Q: How does an antibody hold a patch of acylphosphatase where aspartates, lysines and histidines crowd together across helix and strand? Polar groups must give up water to meet a partner, and a charge that suits one neighbour may repel the next. Here are the sequences.

Target: MSAKRIQYKVEGRVQGVNFRSFTQKTARSLGVTGFVTNASDGSVQGEAQATDDKLNDFVHHLHKGPPASSVSKVDHSDIATKPDESGFSVRY

Starting antibody Fv: VH: QVQLVQSGAEVKKPGASVKVSCKASGYDFTSFIIHWVRQAPGQGLEWMGYIYPRDGDTKYNEKFKGKATMTSDTSASTAYMELSSLRSDDTAVYYCARSRNLSSITMDYWGQGTTVTVSS VL: DIVMTQSPSTLSASVGDRVTITCKASQSIDNYLAWYQQKPGKAPKLLISDASTLQSGVPSRFSGSGSGTEFTLTISSLQPDDFATYFCQQSQGGIVTFGQGTKLEIK

Co-folded model of the target and the binder:
Amino acid sequence: MSAKRIQYKVEGRVQGVNFRSFTQKTARSLGVTGFVTNASDGSVQGEAQATDDKLNDFVHHLHKGPPASSVSKVDHSDIATKPDESGFSVRY
Amino acid sequence: QVQLVQSGAEVKKPGASVKVSCKASGYDFTSFIIHWVRQAPGQGLEWMGYIYPRDGDTKYNEKFKGKATMTSDTSASTAYMELSSLRSDDTAVYYCARSRNLSSITMDYWGQGTTVTVSS
Amino acid sequence: DIVMTQSPSTLSASVGDRVTITCKASQSIDNYLAWYQQKPGKAPKLLISDASTLQSGVPSRFSGSGSGTEFTLTISSLQPDDFATYFCQQSQGGIVTFGQGTKLEIK
């Protein structure tokens, strides 16, 4: 199966709780490429690319979040894939 | 073809426990969430919680914390729900159902249901 | 917790009628709403996801609409097979709440 790409947004008590580091570690463990950032509205946002099953796992972990977080909502939608992407970065 | 097959009906006395099984086939068991939903006679649907079989992560409806325990055996592609300290008001049909993720939970396949009857 | 309130609780109708079932959420759930059909002695069947997306194999006479706090399920021309109980369901925060159900009965 070819890769899919999603944009995602995580709402709740999700900034200042190591969410970006948690997301990067999770993505690397699953083989998901993309990025994560803190947004000005208090959410955590980014893009993720992998096979559909791996993206499903990634989203599950976003719902869980790191121990200090309290996730109230995770939105995601399909976007165009990027060729030759490697790694998963934290954007500041 | 996706299929969830549950264990058979159970008749129990108050104070006993019961463990209901839900065997999955036709898909990658570890990639989907398994929910448990109960329906008392003549009543609506009541979500009990979920398990994510890949890592065993669970979340319970507060009403069922301490009453229900959800587990899975990935080698057998089977989810389990155990109910402890049964009471007559635990009499219900218990369903397992799968969903793809937690962002927009849609339970696209359901087990046939397991009737648990608790009577003295 | 988010409370889902369906109306009516019971609806009597005839074959060929157009019926509408309403589901209200106690707070916004965007479009994260599903509709299920349940016949006696059977498991629920998914009809509609994301408020308006019709599931494969579900007749086109079924449709869903709404967002935020108010949602509707419409059956444009009732068939004998449509007499059942219908449930809405929300899933915000990975917690599931069902409406209390609407029993659709033959008049």

A: Charge and hydrogen-bond geometry both need attention. Every structure and outcome here is computed, not measured, with effects drawn from comparing predicted interfaces. H: and L: mark the binder's heavy and light chains, each numbered sequentially. Unprefixed residues, such as the histidine H60, are the target's. Each mutant is built on and compared with the best design so far, called the parent sequence.

Q: H:R100 in CDR-H3 forms salt bridges with D52 and D53, and rests against N56 with a backbone hydrogen bond. How's binding affected by H:R100Y?

A: Negatively, in the prediction. The mutant has no reliable pose, so its contacts are unknown. Removing a positive charge beside two aspartates is a likely cause.

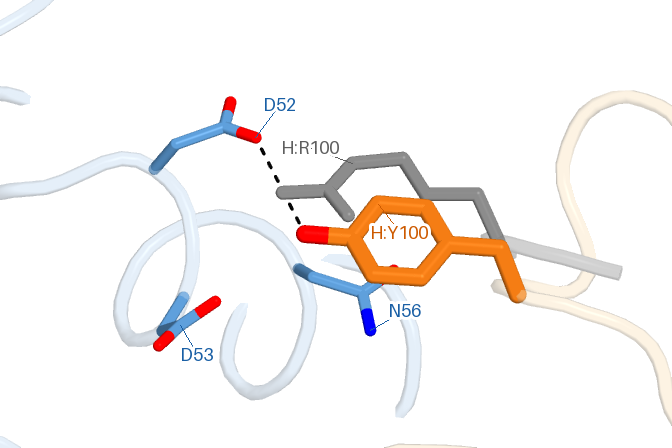
H:R100Y beside D52, D53 and N56, with the old side chain gray, the new one orange and target residues blue. The close-ups each come from a single predicted structure, whose polar contacts are dashed; a bond that most other predictions lack is treated as absent in the text.

Q: Next door, H:N101 only grazes N56 and H76. Would ordering H:N101Q give me a better binder than I have now?

A: No, a worse binder is predicted, and its placement is uncertain. Glutamine keeps the amide but adds a methylene, so the extra reach may not fit.

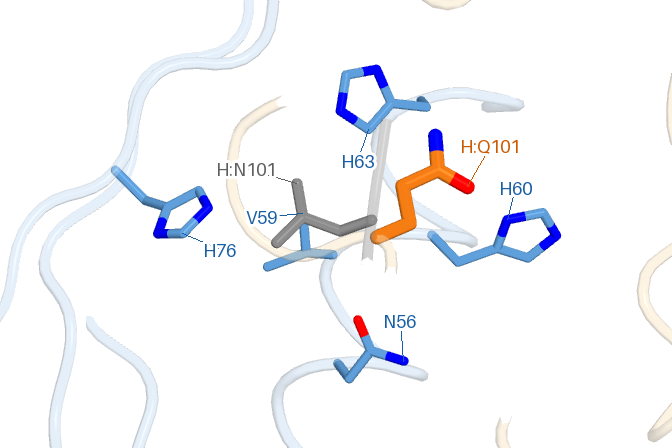
H:N101Q among N56, V59, H60, H63 and H76.

Q: H:S103 in CDR-H3 hydrogen-bonds to H63, H76 and the backbone of V74. Would H:S103L hurt the binder's grip on the target?

A: Yes, it is expected to weaken binding. No dependable pose emerges, but leucine has no hydroxyl for those side-chain bonds and may be too bulky here.

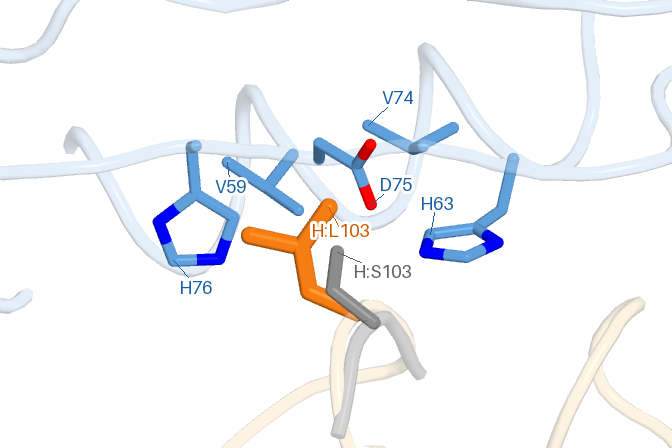
H:S103L laid onto the parent's pose, with V59, H63, V74, D75 and H76.

Q: Back at H:R100, with its links to D52, D53 and N56, rate H:R100A as positive, negative or null for affinity.

A: Negative, most likely, and the predicted complex is too uncertain to inspect. Alanine presumably lacks both the charge and the reach to engage the aspartates.

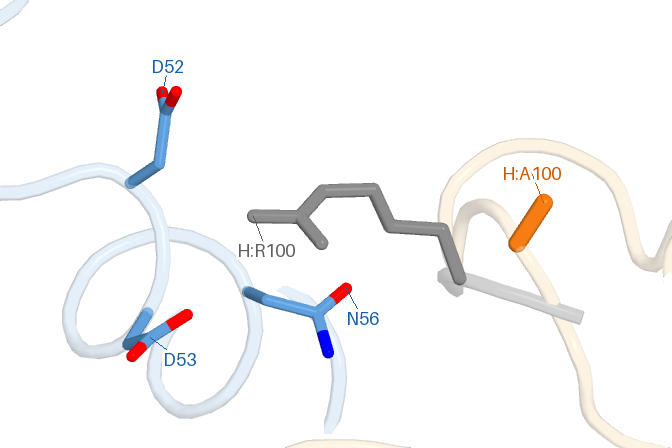
H:R100A beside D52, D53 and N56.

Q: H:D28 in CDR-H1 lies close to D53, another negative charge. How's binding affected by H:D28T?

A: Positively, by a large predicted margin, and this becomes the parent sequence. Threonine hydrogen-bonds to D53 and nestles against it, probably replacing repulsion with attraction.

Nearby contacts shift too. H:S31 now touches D53 and hydrogen-bonds to D57, while it and H:R100 lose their backbone bonds to N56. H:R100 also gives up its D53 salt bridge and comes near the positive K4.

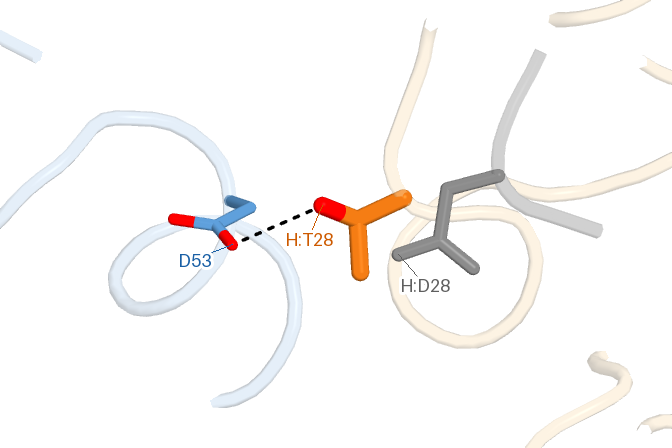
H:D28T beside D53.

Q: H:F32 in the same loop just brushes D52, D53 and N56. Would ordering H:F32Y give me a better binder?

A: No, a roughly equivalent one is predicted, so phenylalanine stays. Tyrosine hydrogen-bonds to D52 and D53, but that may only repay the cost of taking these groups out of water.

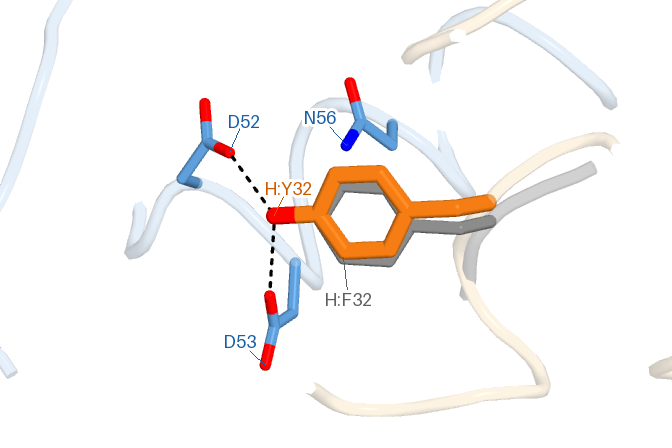
H:F32Y near D52, D53 and N56.

Q: In this parent sequence, H:N101 hydrogen-bonds to N56 and H76 and leans on V59. Would H:N101I hurt the grip?

A: Yes, predicted binding is far weaker, with no trustworthy pose. Isoleucine cannot make the amide's hydrogen bonds, and its branching may crowd the loop.

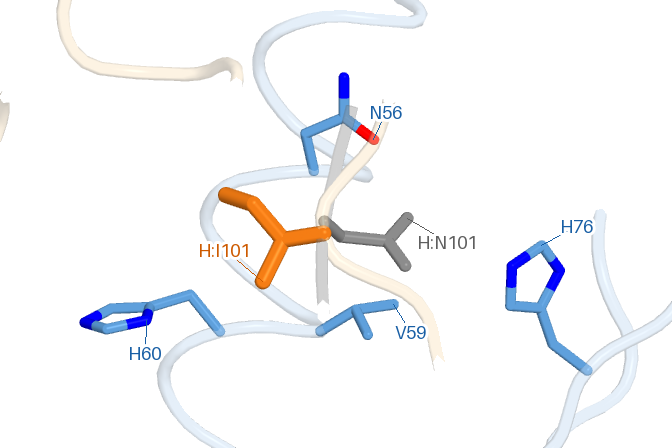
H:N101I among N56, V59, H60 and H76.

Q: H:L102 in CDR-H3 lies against H60 and H63. How would you rate H:L102N for affinity?

A: Null, most likely, going by the prediction, so leucine stays. Asparagine instead meets H76 and hydrogen-bonds to its backbone. Backbone bonds to D53 and N56 appear elsewhere, while side-chain contacts are lost, including the bond from H:Y52 to D57. The gains and losses seem to cancel.

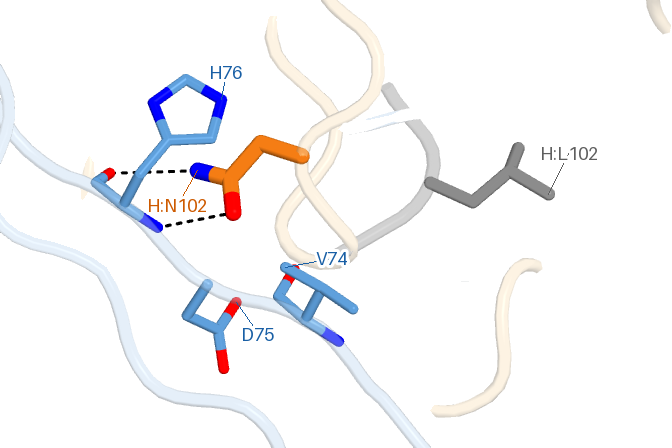
H:L102N with V74, D75 and H76, the parent laid onto the mutant's pose.

Q: H:R100 now pairs with D52 and sits near K4. How's binding affected by H:R100K?

A: Negatively, and the predicted drop is large. Lysine keeps the D52 salt bridge, remains near K4, and adds packing and a backbone bond with N56. Meanwhile H:N101 loses its bond to N56, and H:R54 its packing against D57. These contacts don't readily explain such a drop. Charge alone appears insufficient, and arginine's flat guanidinium group may matter.

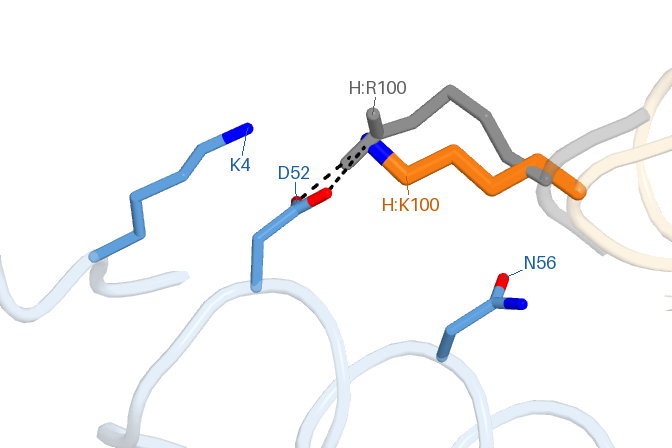
H:R100K with K4, D52 and N56.

Q: H:N101 still contacts N56, V59 and H76. Would ordering H:N101P give me a better binder?

A: No, a far worse one is predicted, and it cannot be placed with confidence. Proline removes both the side-chain amide and the backbone NH, and its ring may bend CDR-H3 out of shape.

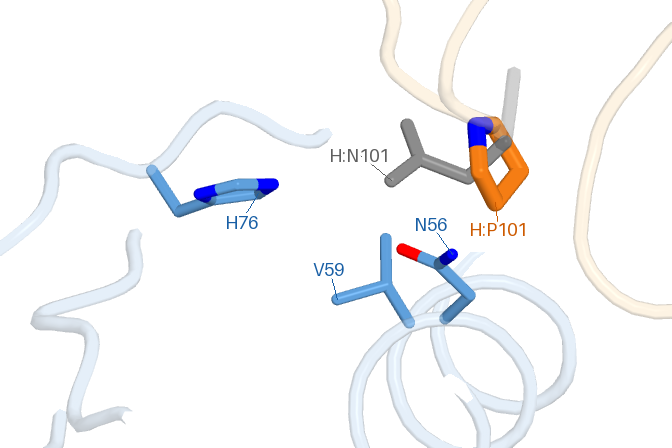
H:N101P with N56, V59 and H76.

Q: L:G93 in CDR-L3 has no consistent contact with the target. Would L:G93K hurt the grip?

A: No, it is predicted to improve it, and the edit joins H:D28T in the parent sequence. Lysine finds no lasting partner either, and H:R54 stops packing against D57, so the contacts don't explain the gain. Longer-range electrostatics or a change in loop flexibility are possibilities.

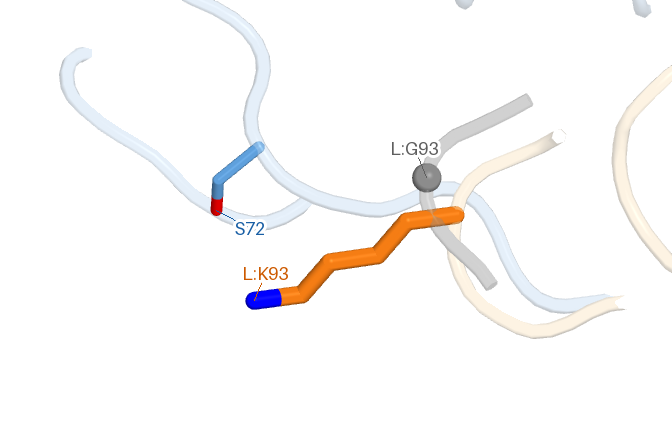
L:G93K with S72.

Q: With H:N101 bonded to N56 and H76 and touching V59, is H:N101T positive, negative or null for affinity?

A: Negative, most likely, with a large predicted loss and no settled pose. Threonine is small and polar, yet falls short as glutamine, isoleucine and proline do. That suggests a need for asparagine's particular geometry, whether for contacts or for loop shape.

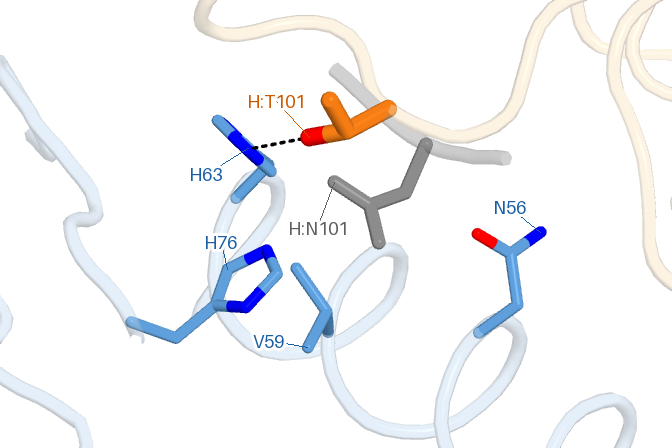
H:N101T among N56, V59, H63 and H76.

Q: With L:K93 in place, H:L102 rests on H63. How's binding affected by H:L102N in this background?

A: It isn't, really, according to the prediction, and the parent sequence stands. Asparagine again lies against H76 and bonds to its backbone. Backbone bonds to D53 and N56 appear, while H:Y52 loses its bond to D57 and H:N101 its side-chain bonds to N56 and H76. It looks like another even trade.

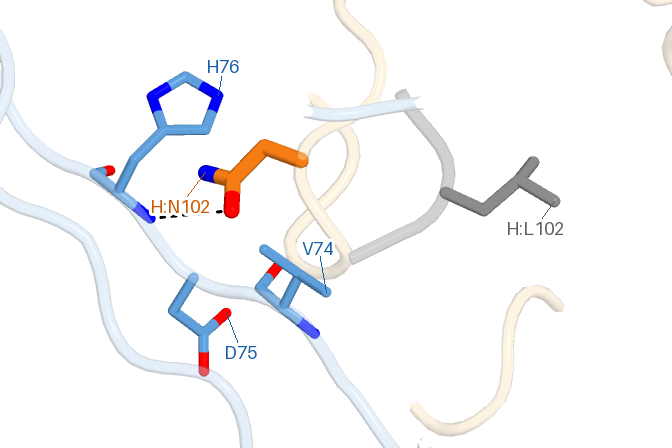
H:L102N with V74, D75 and H76, the parent superposed on the mutant's pose.

Q: H:I33 in CDR-H1 makes no regular contact with the target. Would ordering H:I33Y give me a better binder?

A: Yes, a better binder is predicted, and the edit enters the parent sequence. Tyrosine packs against H60 and hydrogen-bonds to it, probably spanning a gap that isoleucine cannot.

New hydrogen bonds also join H:D55 to H60, H:Y52 to the backbone of D57, and the H:S31 backbone to N56. In exchange, H:F32 loses its packing with D53, and H:N101 its N56 bond and V59 contact.

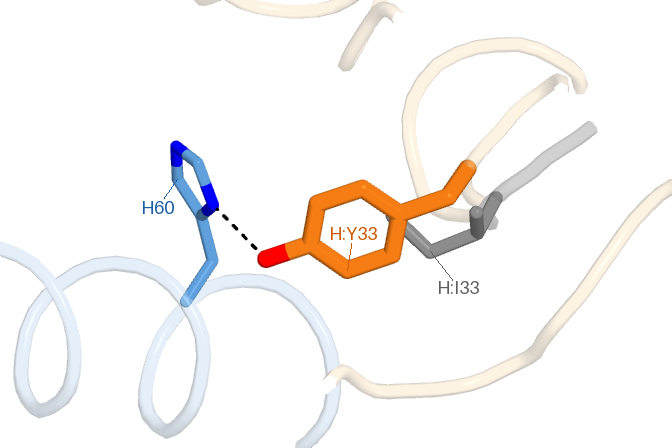
H:I33Y beside H60.

Q: H:S31 in that loop touches D53, hydrogen-bonds to D57, and bonds through its backbone to N56. Would H:S31I hurt the grip?

A: Yes, modelled binding is much weaker, so serine stays. Isoleucine keeps the backbone bond and presses on D53 and N56, but cannot bond to D57. H:T28 loses its hold on D53, and H:Y52 its bond to the D57 backbone, although L:K93 now reaches S72. A bulky nonpolar group probably disrupts the polar network along this helix.

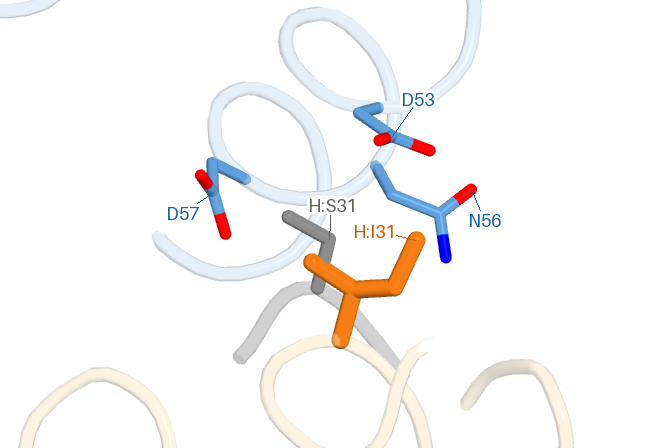
H:S31I with D53, N56 and D57.

Q: Which design ranks highest overall?

A: The one carrying H:D28T + L:G93K + H:I33Y. It is predicted to bind far better than the start, and its interface is modelled with confidence.

Its sequence: VH: QVQLVQSGAEVKKPGASVKVSCKASGYTFTSFYIHWVRQAPGQGLEWMGYIYPRDGDTKYNEKFKGKATMTSDTSASTAYMELSSLRSDDTAVYYCARSRNLSSITMDYWGQGTTVTVSS VL: DIVMTQSPSTLSASVGDRVTITCKASQSIDNYLAWYQQKPGKAPKLLISDASTLQSGVPSRFSGSGSGTEFTLTISSLQPDDFATYFCQQSQKGIVTFGQGTKLEIK

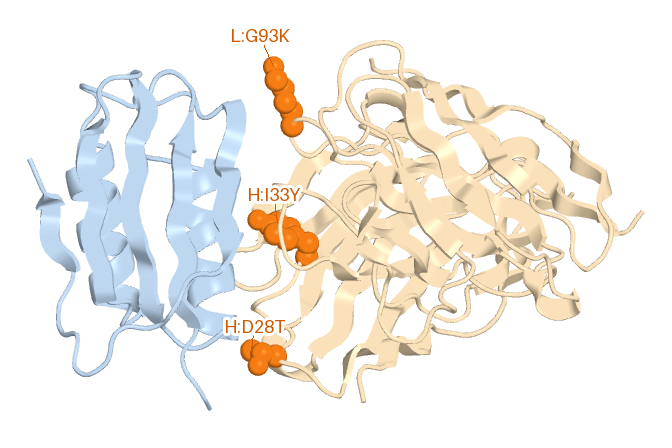
The whole final complex, with the target pale blue, the binder pale orange and the side chains of H:D28T + L:G93K + H:I33Y as orange spheres.

Q: What does this target want from a binder?

A: Along the acidic helix, the predictions favor small hydroxyl side chains: H:T28 at D53 and H:S31 at D57. They also favor arginine specifically at H:100, facing D52 and N56, and a tyrosine at H:33 to reach H60.

In CDR-H3, they favor keeping H:S103 for H63 and the V74 backbone. H:N101 is preferred over every replacement tried, even though it is not a prominent contact in the final model. Lysine is favored over glycine at L:93 for unclear reasons. H:102 accepts leucine or asparagine, and H:32 phenylalanine or tyrosine, so an added hydrogen bond need not raise predicted affinity.

Other modelled contacts are untested by edits. H:Y52 and H:R54 engage D57, H:D55 and H:D57 meet H60, and H:D55 also pairs with K64. On the strand, L:D30 pairs with K73 and L:Y32 bonds to D75.

The predictions argue against a negative charge facing D53, against bulky nonpolar groups in place of the hydrogen-bonding serines, and against assuming that lysine can stand in for H:R100 or glutamine for H:N101.